User: The target is a transposase IS200-like domain-containing protein from Prolixibacter.

Target sequence: MGQSLAKLYIHLTFGTKNRAPSIIPALKPKLEVFIDGILEKLESPSIHTHVDPDHMHILFSLSKDQALATVVKAIKEQSTQWMKEQGIDAFAWQTGYAAFTVSSSNVDYLKKYILNQQEHHQKISFREEVEEFIKQYQILEYDGEYFWN

Starting nanobody, numbered sequentially along the chain: QVQLQESGGGLEQAGDSLRLSCAASGLTVSDNSMGWFRQAPGKEREFVAYITGYRGSKYYTNSVKGRFTISRDNAKNTVYLQMNSLKPEDTAVYYCARALIFFGRVVAGGDDYWGQGTQVTVSS

Here is the predicted structure of the unmutated complex.
């Protein structure tokens, strides 16, 4: 039997609707584990999942047999239902998402940074971070009035 | 091929000013987040300042805030670091690089080349 080889690293990010800080700290680690489980079932294991009160970032290895949109839909739908079951009745993600490819060497830098808990004292906002990637990847269709709703 | 060439370093006295330049080729500075990093002897390379590609927002490590200013000249494809009120603790080799942003944090670009750097030495 032949062998097909692919390694597709994706940085996926999106926020809560209207940036509501609805992901309370007590739920953060549980939601991260829940999302990791969704990704495992889709043969697209997470390298790191990070949830903040009003957004999330996932670095994952996309299966060559899965469409990105299928993975994103599963995450959004299942985590929304899960959050409501935890008592966050009005929980919603923004409609859109942003996803960017990541080279293997940059994955290694990210793992070192996160695993070693080395932090710069300067943080960039979620919106600014997304917009920087949008420009760097030359995503010309970006519309800030639509994307952030 | 990306090449970043730092220049402008030198020997200064505390309180003096110095301007560093980073000329880029193979990469457009206005399309990328660009940063200045420094490495003192025996220490790891650390973040100093960074300018975003999209909005041109500027960020600084706490020890240089108010004294250093990052800027760019898109026509010359060059990034600058204006260093005022220099202190002996600013002594280091200064490097420019594309800055990467992951998970809200600024890090040095992984695959990006580092130049030779430019030495800044500040005496008391």

Model: All structures and binding outcomes here are predictions, with no experimental affinity measurements behind them.

User: What does Ile101Met in the binder's CDR3 do?

Model: It is predicted to be highly damaging. Ile101 rests against target Ile124, Glu129 and Glu132, whereas the methionine variant has no reliable binding arrangement. A flexible, unbranched chain may fit this spot poorly.

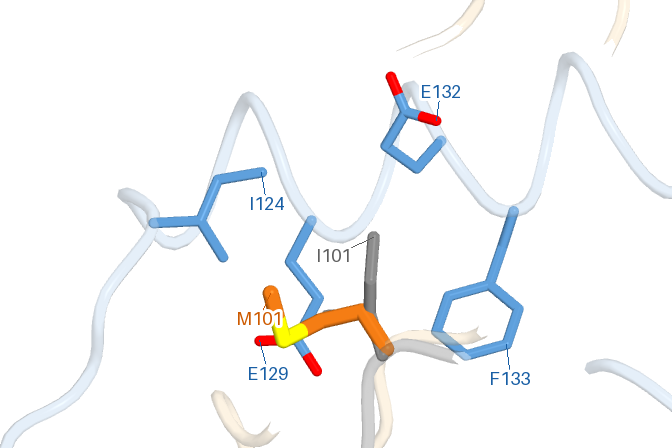
Ile101Met near target Ile124, Glu129 and Glu132, with the old side chain gray, the new one orange and target residues blue. Dashes in these pictures mark polar contacts in a single prediction; some don't hold up in repeat predictions, and the text doesn't count them.

User: What about Asp31Glu/Tyr54Val/Gly109Glu?

Model: The calculation strongly disfavors it. In CDR2, Tyr54 lies against target Glu131 and Lys135. Asp31 in CDR1 only grazes the target, and Gly109 in CDR3 makes no lasting contact. The variant cannot be placed with confidence, and no single replacement can be blamed.

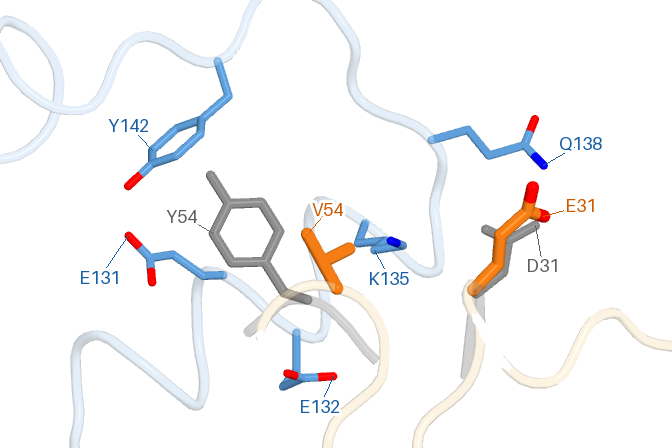
Tyr54Val and Asp31Glu overlaid on the parent's pose, near target Glu131, Glu132 and Lys135.

User: How does Leu100Phe in CDR3 fare?

Model: It is predicted to impair binding. Leucine brushes target Asn106, while phenylalanine only skims target Leu110, Phe133 and Gln136. Binder Thr52 also loses its hydrogen bond to target Glu132, so the ring may disturb the interface without adding close packing.

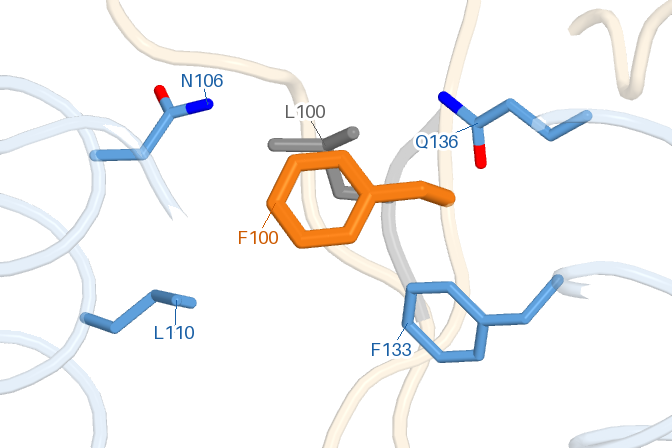
Leu100Phe beside target Asn106, Leu110, Phe133 and Gln136.

User: And Thr52Val in CDR2?

Model: This step is strongly disfavored. Thr52 hydrogen-bonds to target Glu128 and Glu132, and with valine no convincing complex emerges. Valine has a similar shape but no hydroxyl, which suggests that these carboxylates need a hydrogen-bond donor.

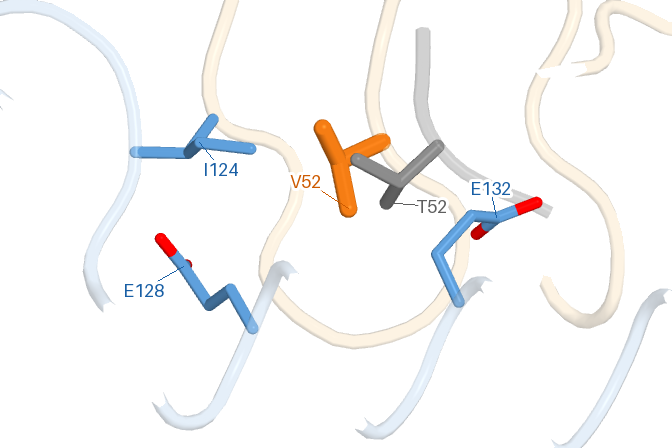
Thr52Val beside target Ile124, Glu128 and Glu132.

User: What happens with Gly53Leu/Phe102Tyr/Gly104Leu?

Model: Predicted binding is severely impaired. The backbone of binder Gly53 bonds to target Glu132, and that of Gly104 to target Ile124 and Glu129. Binder Phe102 sits against a largely nonpolar patch including target Leu110 and Phe133. The variant has no dependable placement. A buried hydroxyl or a crowded backbone could be responsible, but the effects cannot be separated.

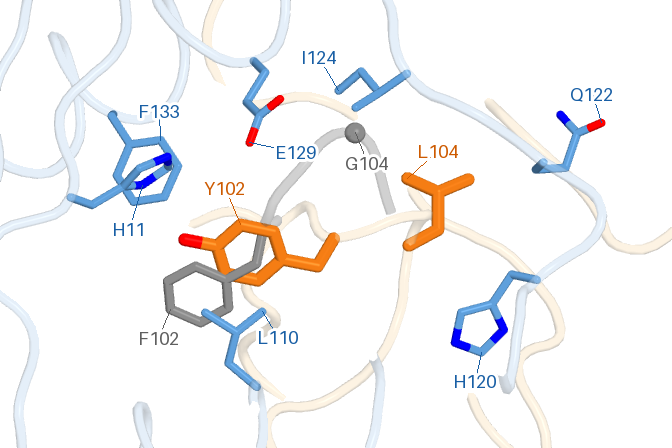
Phe102Tyr and Gly104Leu overlaid on the parent's pose, near target Leu110, Ile124, Glu129 and Phe133.

User: What about Asp31Glu/Gly53Leu/Tyr54Val?

Model: This is predicted to be advantageous and becomes the parent sequence. Binder Leu53 and Val54 keep their backbone bonds to target Glu132. Leucine adds packing against target Lys135, while valine still meets target Glu131 and Lys135, plausibly suiting the nonpolar stems of these charged side chains. Binder Glu31 has no persistent contact.

Elsewhere, binder Ser33 and Asn62 gain hydrogen bonds to target Gln136 and the His120 backbone, respectively, though binder Thr52 loses its bond to Glu132. Two of these replacements were in the damaging second step, so their effect appears to depend on what accompanies them.

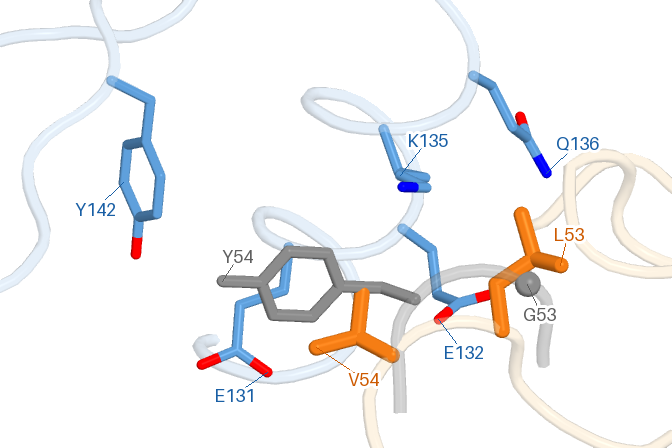
Tyr54Val and Gly53Leu beside target Glu131, Glu132 and Lys135.

User: How does Tyr50Val in CDR2 compare with that parent?

Model: The calculation favors it, and it is carried forward. Tyr50 touches target Ile124 and, in this parent, hydrogen-bonds to target Glu132, while valine makes no sustained contact. That loss does not explain the gain. The smaller residue may let the loops settle, since binder Val54, Tyr59 and Phe102 gain packing against target Glu132, Glu128 and Ile114, respectively.

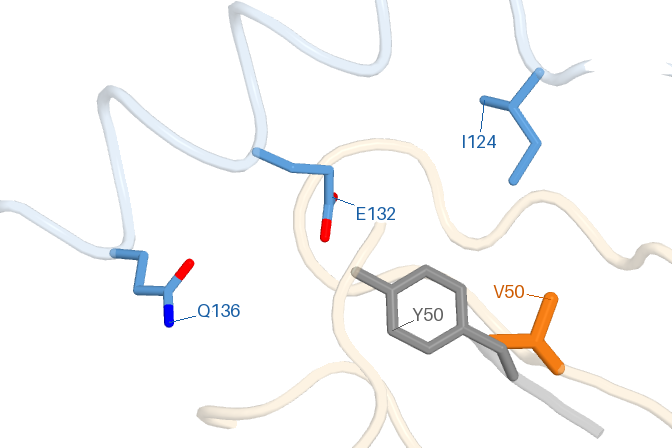
Tyr50Val near target Ile124, Glu132 and Gln136.

User: What does Tyr59Asn/Leu100Val/Ile101Asp do?

Model: It is predicted to be very damaging. In the parent sequence, Tyr59 lies along target Ile124 and Glu128, Leu100 meets target Phe133, and Ile101 contacts target Ile124, Glu129 and Glu132. No trustworthy complex remains. Aspartate beside those glutamates is a plausible cause, although shortening the other side chains may contribute.

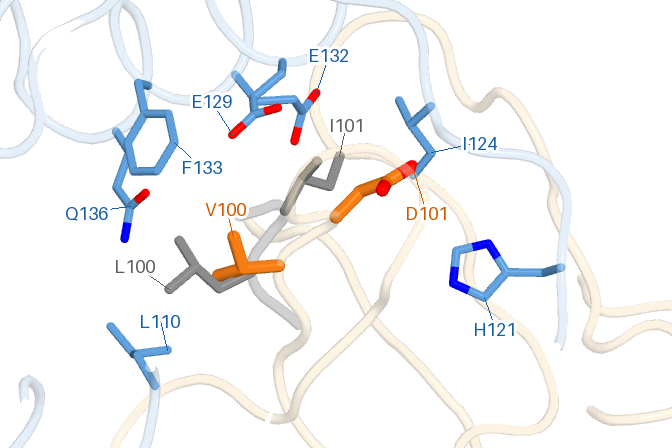
Ile101Asp and Leu100Val overlaid on the parent's pose, near target Ile124, Glu129, Glu132 and Phe133.

User: And Ser33Thr/Phe103Gly/Gly110Phe?

Model: This step is disfavored by the calculation. Binder Phe103 fills a site formed by target His48, His50, His57, Ile58, Leu59 and Ile114, whereas glycine keeps only the backbone bond to target Glu129. Binder Thr33 preserves the bond to target Glu132, and Phe110 adds packing against target Asn106, Tyr109 and Leu110. Emptying the aromatic ring's site probably outweighs that addition, though this is not isolated.

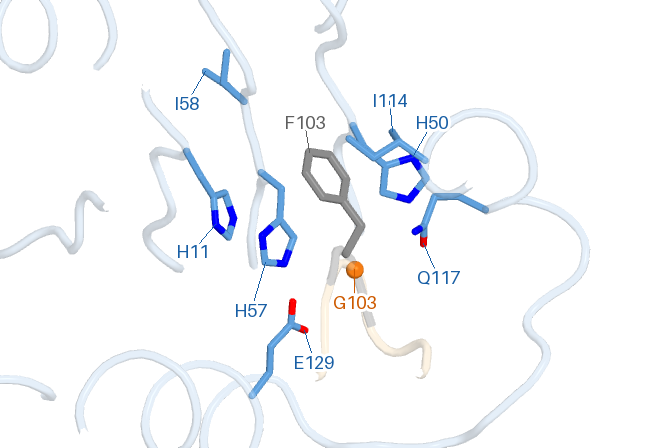
Phe103Gly among target His50, His57, Ile58 and Ile114.

User: What comes of Ile101Phe/Phe103Val/Arg105Tyr?

Model: The prediction is a large impairment. These CDR3 replacements enlarge the residue beside target Ile124, shrink the one in the histidine-lined site, and remove binder Arg105's salt bridge to target Glu119. Without a credible model of the complex, their contributions remain unclear.

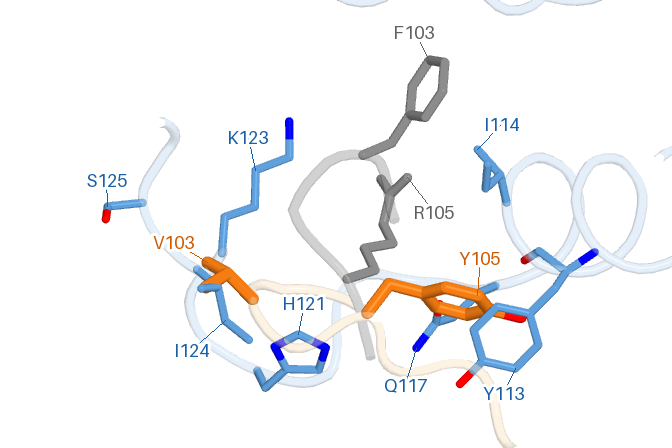
Phe103Val and Arg105Tyr overlaid on the parent's pose, near target Tyr113, Ile114, Gln117 and His121.

User: How about Thr52Ser/Val106Ile/Ala108Pro?

Model: It is predicted to impair binding. Binder Ser52 still bonds to target Glu128, and Pro108 keeps the backbone bond to target Tyr109 while leaning against that ring and target Tyr113. Binder Ile106 trades a backbone bond to Tyr113 for contact with target Ile124. Binder Gly104 and Asn62 also lose hydrogen bonds, so the added packing may not repay the lost polar contacts.

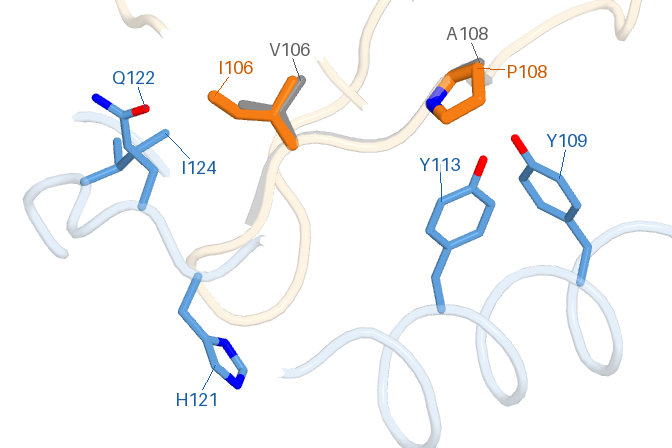
Val106Ile and Ala108Pro beside target Tyr109, Tyr113 and Ile124.

User: What does Thr52Gly do alone?

Model: The calculation strongly disfavors it. The hydrogen bond to target Glu128 disappears, and glycine hardly reaches target Glu132. Nearby, binder Val54 and Arg55 lose packing against target Lys135 and Glu128, respectively. Together with the valine result, this points to the hydroxyl as an anchor for CDR2.

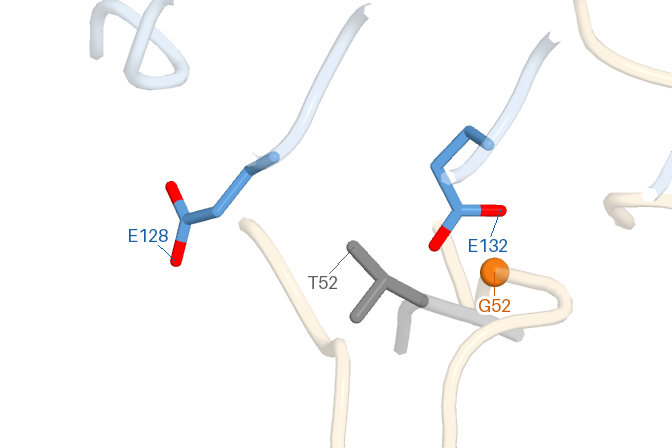
Thr52Gly beside target Glu128 and Glu132.

User: And Val54Ile?

Model: This replacement is predicted to be damaging. Both residues touch target Glu131, Glu132 and Lys135 and make the same backbone bond, so the contacts do not explain the difference.

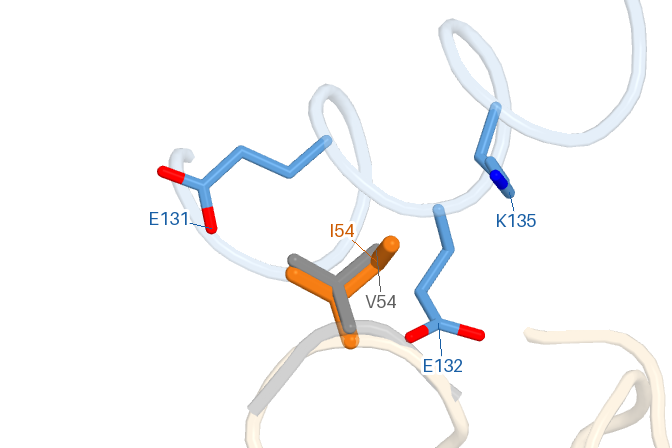
Val54Ile beside target Glu131, Glu132 and Lys135.

User: What about Ile101Glu?

Model: A severe loss of binding is predicted. Isoleucine's contacts with target Ile124, Glu129 and Glu132 give way to an uncertain placement. Repulsion between carboxylates is a likely factor, although the result with neutral methionine suggests that shape matters too.

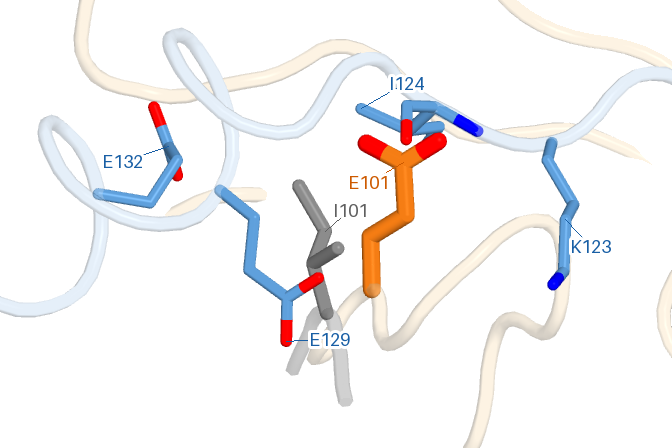
Ile101Glu overlaid on the parent's pose, near target Ile124, Glu129 and Glu132.

User: How does Ser33Arg/Arg55Ser/Tyr59Trp fare?

Model: It is heavily disfavored by the calculation. Binder Ser33 hydrogen-bonds to target Glu132, Arg55 forms a salt bridge with target Glu131, and Tyr59 bonds to target Glu128. The variant yields no reliable complex, perhaps because it disrupts several partners of this acidic helix at once.

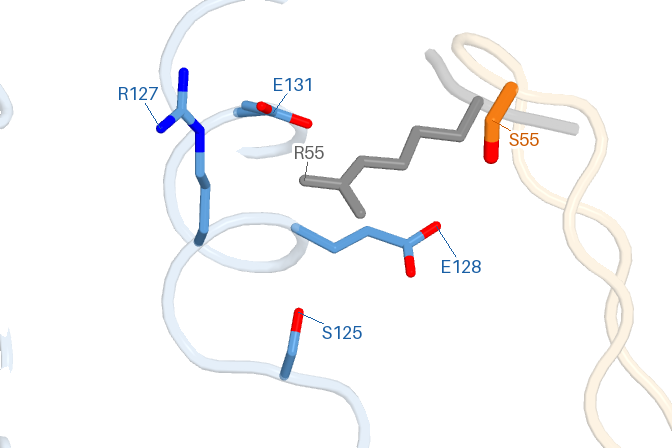
Arg55Ser overlaid on the parent's pose, near target Arg127, Glu128 and Glu131.

User: What happens with Ile101Leu/Arg105Gly/Gly109Glu?

Model: It is predicted to improve binding and becomes the parent sequence. Binder Leu101, still branched and nonpolar, keeps isoleucine's contacts and also reaches target Glu128. Binder Gly105 gives up the salt bridge to target Glu119 and only brushes the surface, while the formerly unengaged position 109 now hydrogen-bonds to target Gln136. Binder Tyr60 gains a backbone bond to target Gln122, and Phe102 reaches target Tyr113, though Gly104 loses its bond to target Ile124. No replacement can take sole credit.

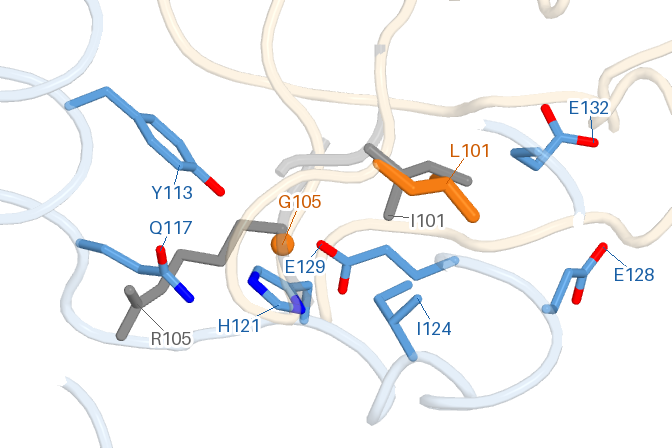
Ile101Leu and Arg105Gly near target His121, Ile124, Glu128 and Glu132.

User: Which design is best overall?

Model: That last parent sequence, which is predicted to bind far better than the start. It carries Asp31Glu/Tyr50Val/Gly53Leu/Tyr54Val/Ile101Leu/Arg105Gly/Gly109Glu.

Final sequence: QVQLQESGGGLEQAGDSLRLSCAASGLTVSENSMGWFRQAPGKEREFVAVITLVRGSKYYTNSVKGRFTISRDNAKNTVYLQMNSLKPEDTAVYYCARALLFFGGVVAEGDDYWGQGTQVTVSS

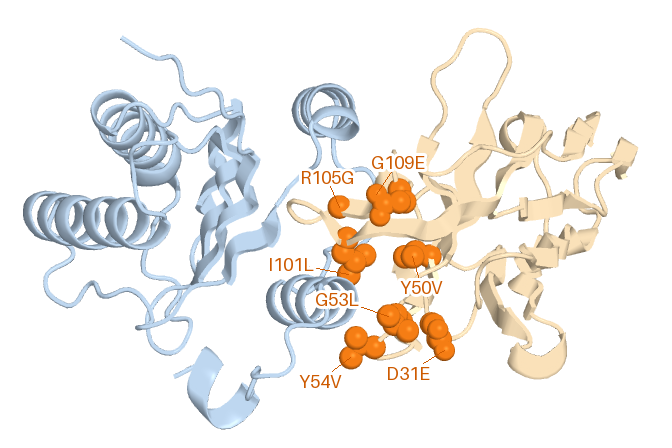
The final complex, with the target pale blue, the binder pale orange and side chains that differ from the start as orange spheres.

User: What does this target want from a binder?

Model: Along the target's acidic helix, the predictions favor hydrogen-bond donors and a complementary charge: binder Ser33 for target Glu132, Thr52 and Tyr59 for target Glu128, and Arg55 for target Glu131. The evidence is clearest for Thr52. Around these, the favored binder has aliphatic Leu53 and Val54 against target Lys135, and valine rather than tyrosine at 50.

In CDR3, they favor leucine at 100 and leucine or isoleucine at 101. The best design keeps Phe102 against the target's nonpolar patch, Phe103 in its histidine-lined site, and the Gly104 backbone bonded to target Glu129, although these positions change only in combinations.

The predictions argue against removing the hydroxyl at 52, placing methionine or an acidic residue at 101, or enlarging Val54 to isoleucine or Leu100 to phenylalanine. Less directly, they also argue against shrinking Phe103 or trading backbone hydrogen bonds for extra bulk.